Engineer: The target is an archaeal methylated-DNA--protein-cysteine methyltransferase, a DNA repair protein, and this may be just one domain of it: MISLKEKINSSLKSLPKGKLTTYKSLAKKFDSHPRAVARILATNRDKSVPCYKVIRSDGKLGGYNKLLGKSKEQLIKEDRTS

The starting design is an antibody Fv, with heavy and light chains: VH: EVQLQESGAELMKPGASVKISCKATGYILSVNFMEWIKQRPGHSLEWIGEILAIINLIYYNEKVKGKVTFTADASSNTAYMQLSSLTSEDSAVYYCARDEDGFDYWGQGTTLTVSS VL: DIELTQSPATLSVTPGDSVSLSCRASQSVDNRLHWYQQKSHESPRLLIKYATTLESGIPSRFSGSGSGTDFTLSINSVETEDFGVYFCQQGQRLPYTFGGGTKLDIK

A model of the two together, with the target as the first chain:
């Protein structure tokens, strides 16, 4: 059985360049809850999973664990212009 | 249902400024890139730029730098494009559009006419 | 800037004909090529995203192909509602750019 973490990680890796998604959208896609998604992303240690692309559906940015040593905003910018 | 509603047609004199609005319903505007596109009669579409309001990330086409300013208001879920120092070259239809795997929703267009 | 060249500029056909519209990019845009339809006095409508993916609600007679620099929009058995102007747009690199359009006219 593929874990929720593996499903989320695979989904984020497949996001097109410059695209964002939301905790709510991911939770709905995998029949989970936004809080569970947020906990998985907060504890992520895999630098290849673009956790910075996940924002809140209410228009707030949400947290980021700084895994890549840059702010969430800076990573979103760099992804859009790469 | 997602909808983008633009402000009405404008008739302006050269040298004036105008602010076109784009009100979103059906989603939170600040979480997607909003695109602005110009179309002069009989011409193709020209990308003006985009804004990601949640972090105020703005990109302008170099061709319009200094002419165009993007803003957004979260409380009204509305994006704005201001055009300054209007000339006849600014006469066009202006669209706002949401970028979600292509420009999936467009405003109805705002016709701007600049005449002496 | 990435230039998109569409051909032909105008294509006159009878309903029931099948057609192909070309879009060529001045440098690779991978699959970040989208197609739009614009009918007279209307806003553009997204038809095909990422070169080949049909947008929800678009009839299956529309299809897209290509990658890199050479792209095709195909319409199998054109219907009267399909007449209008078709634009390609690249989303690979800012500034985003559109092709000059192909007008699909009734013969």

Where is the site?

Analyst: It covers the target's loop residues Pro16 to Leu20 and Ile55 to Leu61, plus the helical residues Glu73, Ile76, Lys77, Arg80 and Thr81. Numbering runs sequentially along each chain, not by an antibody scheme. All structures and binding effects here are computed, not measured.

Engineer: Each step is compared with the working design, the best so far. My first claim is that heavy S30Q, in CDR-H1, improves binding. Agree or disagree?

Analyst: Disagree; it's predicted to be about equal. Serine only grazes the target's Gly59, while the longer glutamine rests against it and hydrogen-bonds to its backbone. The bond may only just repay the cost of restraining a flexible side chain. Serine stays.

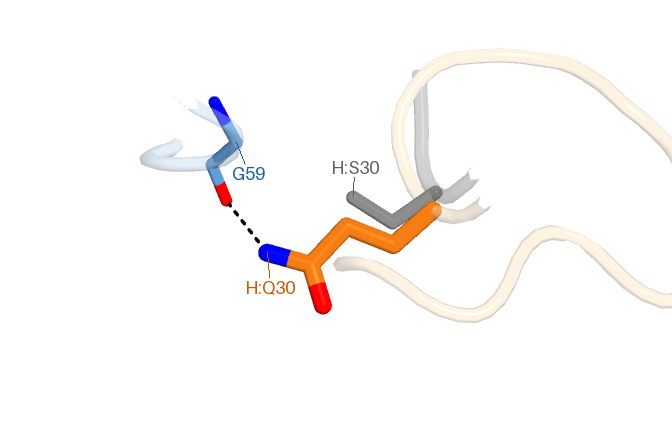
Heavy S30Q beside the target's Gly59, with the old side chain gray, the new one orange and target residues blue. Dashes in these pictures mark polar contacts in a single prediction; the text counts only contacts that most of the models share.

Engineer: Is heavy D99F, in CDR-H3, an upgrade?

Analyst: No, it's a large predicted downgrade. Aspartate forms a salt bridge with the target's Arg80, as do heavy Glu35 and Glu50. With phenylalanine, the complex can't be placed reliably. A bulky, uncharged ring probably disrupts that acidic cluster.

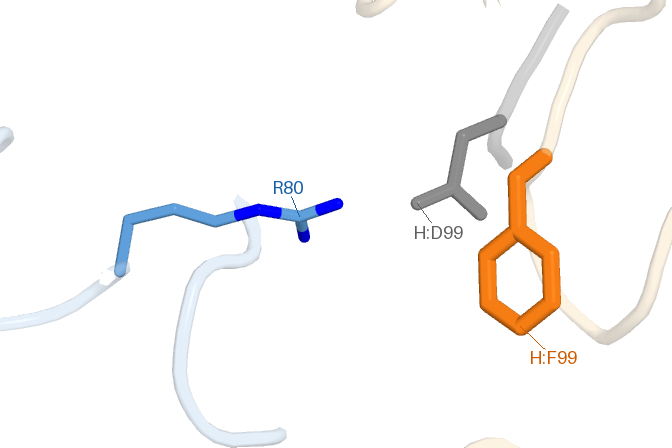
Heavy D99F with the target's Arg80.

Engineer: Before I put light Y96L on the order sheet, does it hurt binding?

Analyst: No, it's essentially neutral in the prediction. This CDR-L3 tyrosine hydrogen-bonds to the target's Arg80, whereas leucine has no hydroxyl and hardly reaches it. The bond seems dispensable, perhaps because the heavy chain's acids already hold the arginine. With no gain, tyrosine stays.

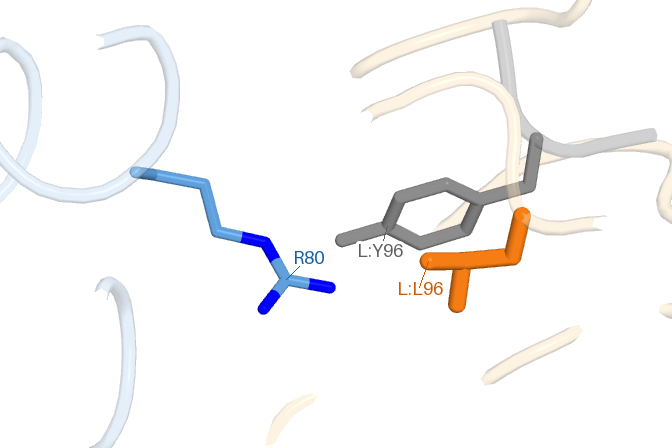
Light Y96L with the target's Arg80.

Engineer: I claim heavy I55L, in CDR-H2, makes a better binder. Agree?

Analyst: Disagree; it's predicted to be far worse. Isoleucine nestles against the target's Leu61, Glu73 and Ile76, and leucine leaves the binding arrangement uncertain. The two are equally large but branch at different carbons, so shape seems to matter here.

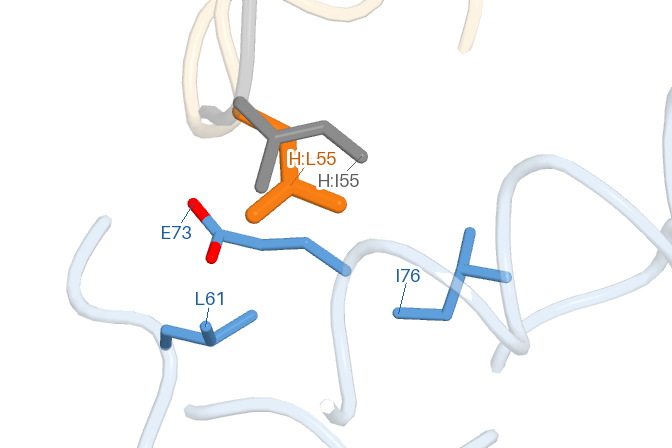
Heavy I55L with the target's Leu61, Glu73 and Ile76.

Engineer: Is light R32Y, in CDR-L1, an upgrade?

Analyst: Yes, it's a predicted upgrade. Arginine lies against the target's Lys17 and hydrogen-bonds to its backbone. Tyrosine does both and also covers the target's Pro16, while light Gln92 gains a hydrogen bond to that lysine. Aromatic rings sit well on proline, and removing a positive charge beside a lysine probably helps too. This replacement enters the working design.

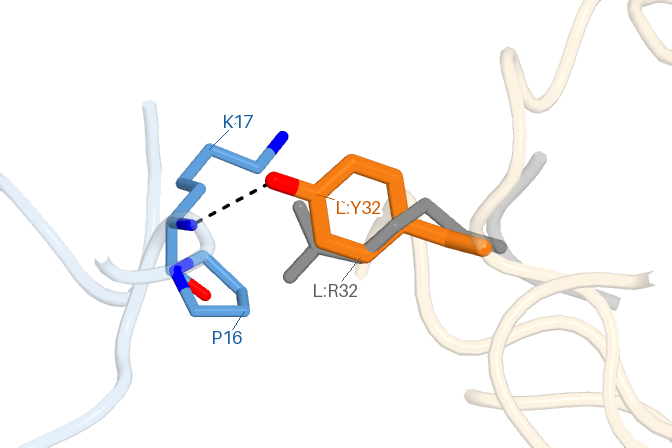
Light R32Y with the target's Pro16 and Lys17.

Engineer: Before I order heavy L57G, in CDR-H2, does it hurt?

Analyst: Yes, predicted binding suffers badly. Leucine leans on the target's Lys77, which glycine scarcely meets. Heavy Ile55 picks up contacts with that lysine and heavy Val31 reaches the target's Gly59, but heavy Leu52 loses the target's Leu20 and heavy Ile54 loses Gly59. Leucine likely both covers the lysine's hydrocarbon stem and steadies the loop.

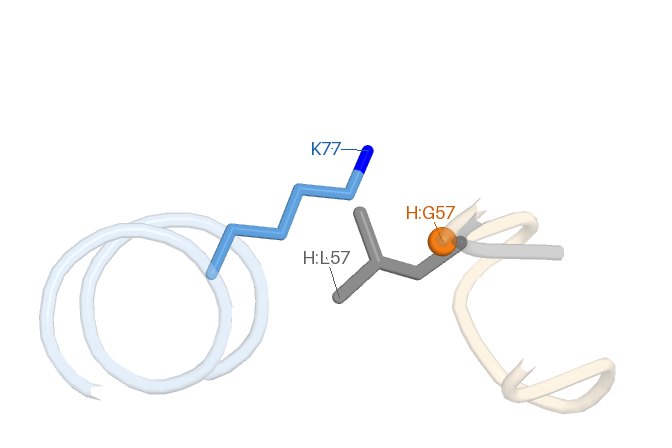
Heavy L57G with the target's Lys77.

Engineer: My next claim is that heavy D101I, in CDR-H3, binds better.

Analyst: I disagree; the prediction is much worse. Aspartate sits against the target's Lys19 and forms a salt bridge with it. Isoleucine can't pair with that charge, and no dependable pose emerges. Heavy Glu100 also pairs with this lysine in the working design, but apparently can't make up the loss.

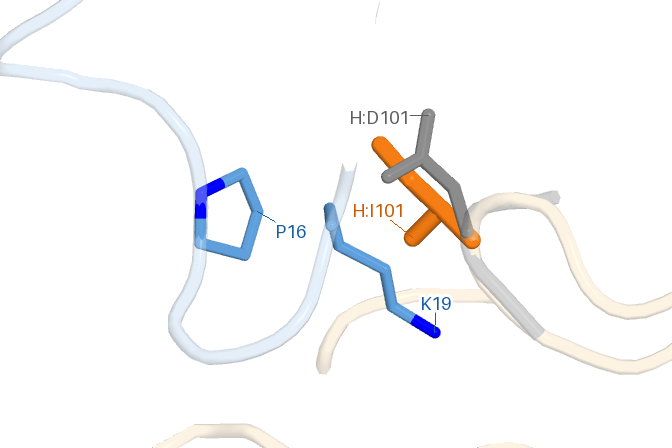
Heavy D101I with the target's Pro16 and Lys19.

Engineer: Is heavy I55V an upgrade?

Analyst: No, it's a steep predicted downgrade, with no trustworthy placement of the complex. Valine branches like isoleucine but is one carbon shorter, so it may underfill the space by the target's Leu61, Glu73 and Ile76. Taken with leucine, that suggests both reach and branching count.

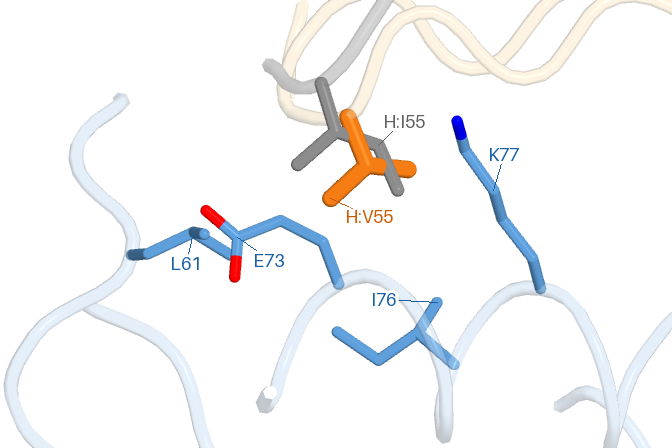
Heavy I55V with the target's Leu61, Glu73, Ile76 and Lys77.

Engineer: Before light Q92D, in CDR-L3, goes on the order sheet, does it hurt?

Analyst: No, it's predicted to help a great deal. Glutamine hydrogen-bonds to the target's Lys17 through both backbone and side chain. Aspartate keeps the backbone bond and turns the other into a salt bridge, and heavy Tyr59 settles against the target's Arg80. Charge pairing is the likely main benefit. The working design now carries light Tyr32 and Asp92.

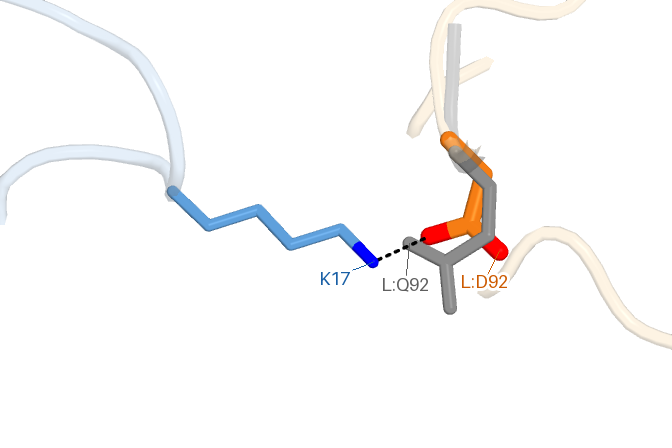
Light Q92D with the target's Lys17.

Engineer: I claim light Y50F, in CDR-L2, improves on that. Agree or disagree?

Analyst: Disagree; it's expected to bind far worse. Both rings rest on the target's Pro16, and the missing hydroxyl had no evident bond to the target. Heavy Tyr59 does lose its packing on the target's Arg80, but the contacts don't really explain so large a drop.

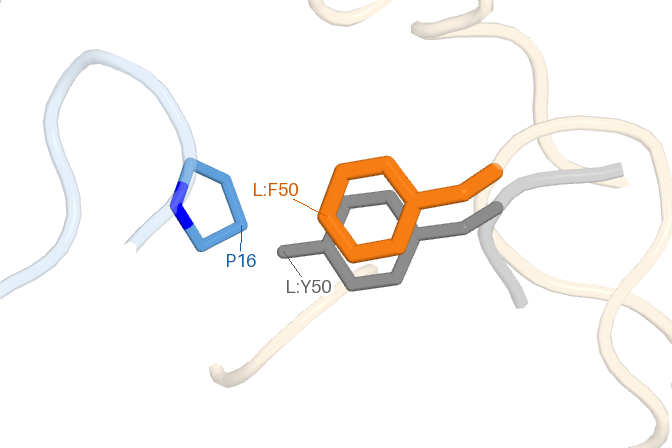
Light Y50F with the target's Pro16.

Engineer: Is heavy E50G, in CDR-H2, an upgrade?

Analyst: No, it's a major predicted downgrade. Glutamate's salt bridge to the target's Arg80 disappears, and glycine makes no lasting contact. Light Tyr96 now packs against the arginine and heavy Tyr59 hydrogen-bonds to the backbone of the target's Lys77, but these seem poor substitutes for the charge pair.

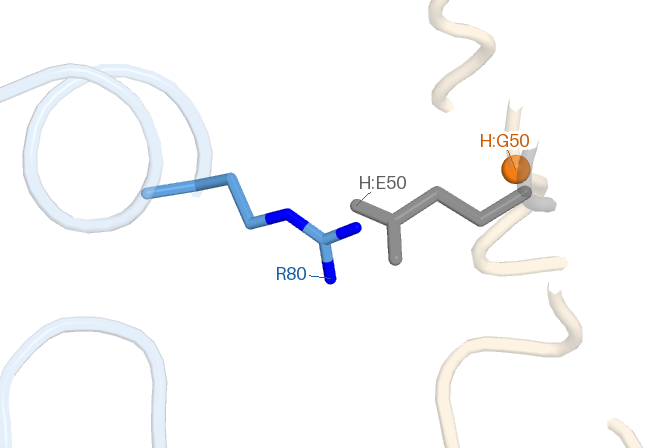
Heavy E50G with the target's Arg80.

Engineer: Before I order heavy Y59G, also in CDR-H2, does it hurt?

Analyst: Yes, modelled binding falls sharply. Tyrosine lies across the target's Arg80 and Thr81, while glycine has no persistent hold on the target. Heavy Val31 gains contact with the target's Gly59, which probably can't replace a broad ring against the helix.

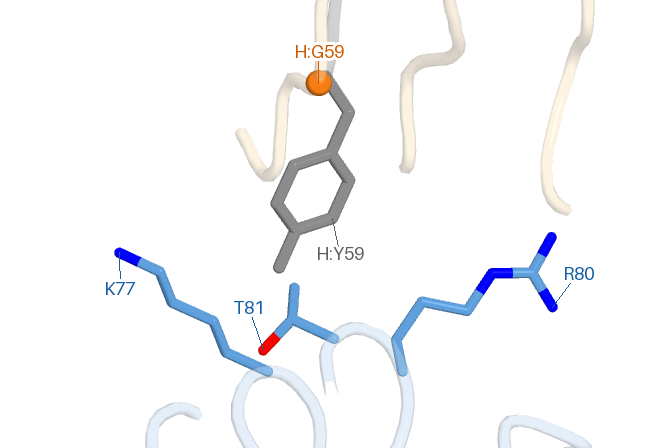
Heavy Y59G with the target's Lys77, Arg80 and Thr81.

Engineer: Suppose I claim light Y50G is a better binder.

Analyst: I'd disagree; it's predicted to be far worse. The ring that covered the target's Pro16 is gone, and the pose becomes doubtful. Lost packing may contribute, but phenylalanine kept that packing and also fared badly, so the position seems to need the whole tyrosine.

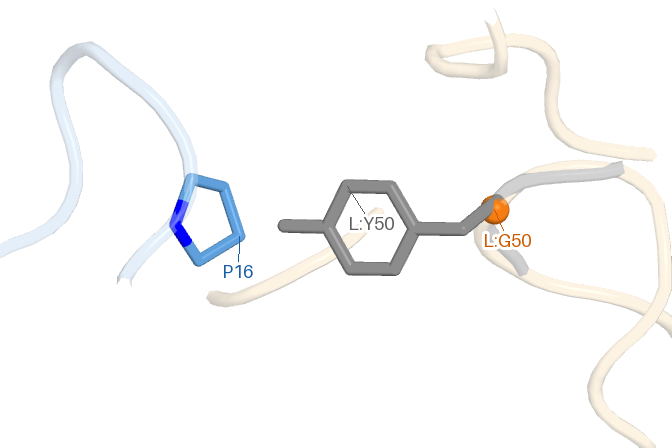
Light Y50G laid onto the earlier design's pose, with the target's Pro16.

Engineer: Is heavy I55K an upgrade?

Analyst: No, it's a severe predicted downgrade, again without a reliable pose. Lysine could in principle pair with the target's Glu73, but it brings a charge and a flexible chain to where isoleucine meets the target's hydrophobic Leu61 and Ile76. Like leucine and valine, it probably can't reproduce isoleucine's fit.

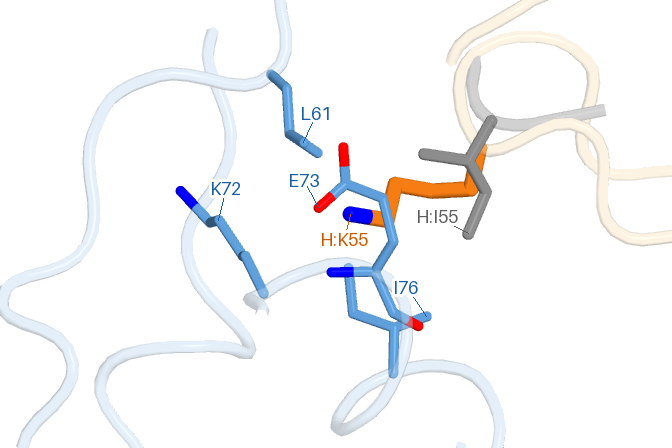
Heavy I55K laid onto the earlier design's pose, with the target's Leu61, Lys72, Glu73 and Ile76.

Engineer: Before I add light L94Y, in CDR-L3, to the order, does it hurt?

Analyst: Yes, predicted binding suffers. Leucine just brushes the target's Thr81 and tyrosine packs against it, but the heavy chain's contacts shift. Its Leu52, Ile54 and Tyr59 lose their packing on the target's Leu20, Gly59 and Arg80, respectively. Heavy Phe33 and Val31 take over at Leu20 and Gly59, and heavy Ile55 gains a backbone hydrogen bond to the target's Lys77. The larger ring may push the interface into a poorer fit, so leucine stays.

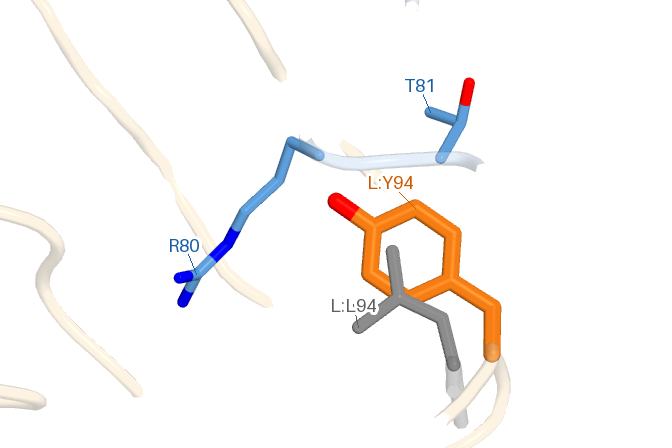
Light L94Y with the target's Arg80 and Thr81.

Engineer: Which design comes out best overall?

Analyst: The one with light R32Y and Q92D and an unchanged heavy chain. It's predicted to bind far better than the start, and its interface is modelled with confidence: VH: EVQLQESGAELMKPGASVKISCKATGYILSVNFMEWIKQRPGHSLEWIGEILAIINLIYYNEKVKGKVTFTADASSNTAYMQLSSLTSEDSAVYYCARDEDGFDYWGQGTTLTVSS VL: DIELTQSPATLSVTPGDSVSLSCRASQSVDNYLHWYQQKSHESPRLLIKYATTLESGIPSRFSGSGSGTDFTLSINSVETEDFGVYFCQQGDRLPYTFGGGTKLDIK

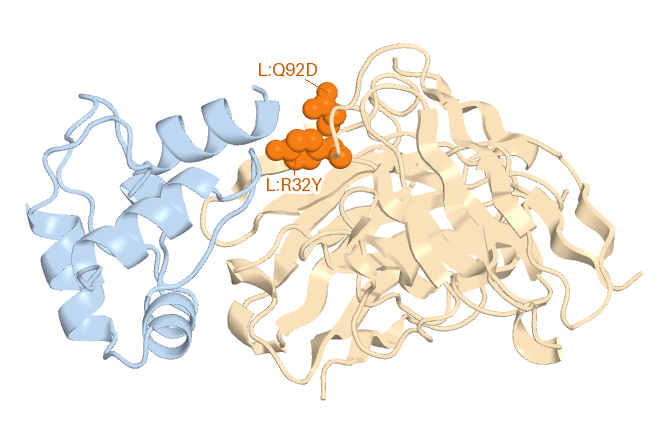
The whole final complex, with the target pale blue, the binder pale orange and side chains that differ from the start as orange spheres.

Engineer: So what does this target want from a binder?

Analyst: The predictions favor acids facing its positive charges: heavy Glu50 and Asp99 at the target's Arg80, heavy Asp101 at its Lys19, and light Asp92 at its Lys17. Heavy Glu35 and Glu100 join that pairing, though neither is tested by a replacement.

They also favor closely fitted packing: isoleucine at heavy 55 against the target's Leu61 and Ile76, leucine at heavy 57 on its Lys77, tyrosine at heavy 59 over its Arg80 and Thr81, and tyrosines at light 32 and 50 around its Pro16. Heavy 30 and light 96 look more forgiving, on one replacement each.

They argue against trading salt bridges for hydrophobic bulk, cutting contact residues back to glycine, or putting a large ring at light 94. Even conservative replacements at heavy 55 and light 50 are predicted to be costly.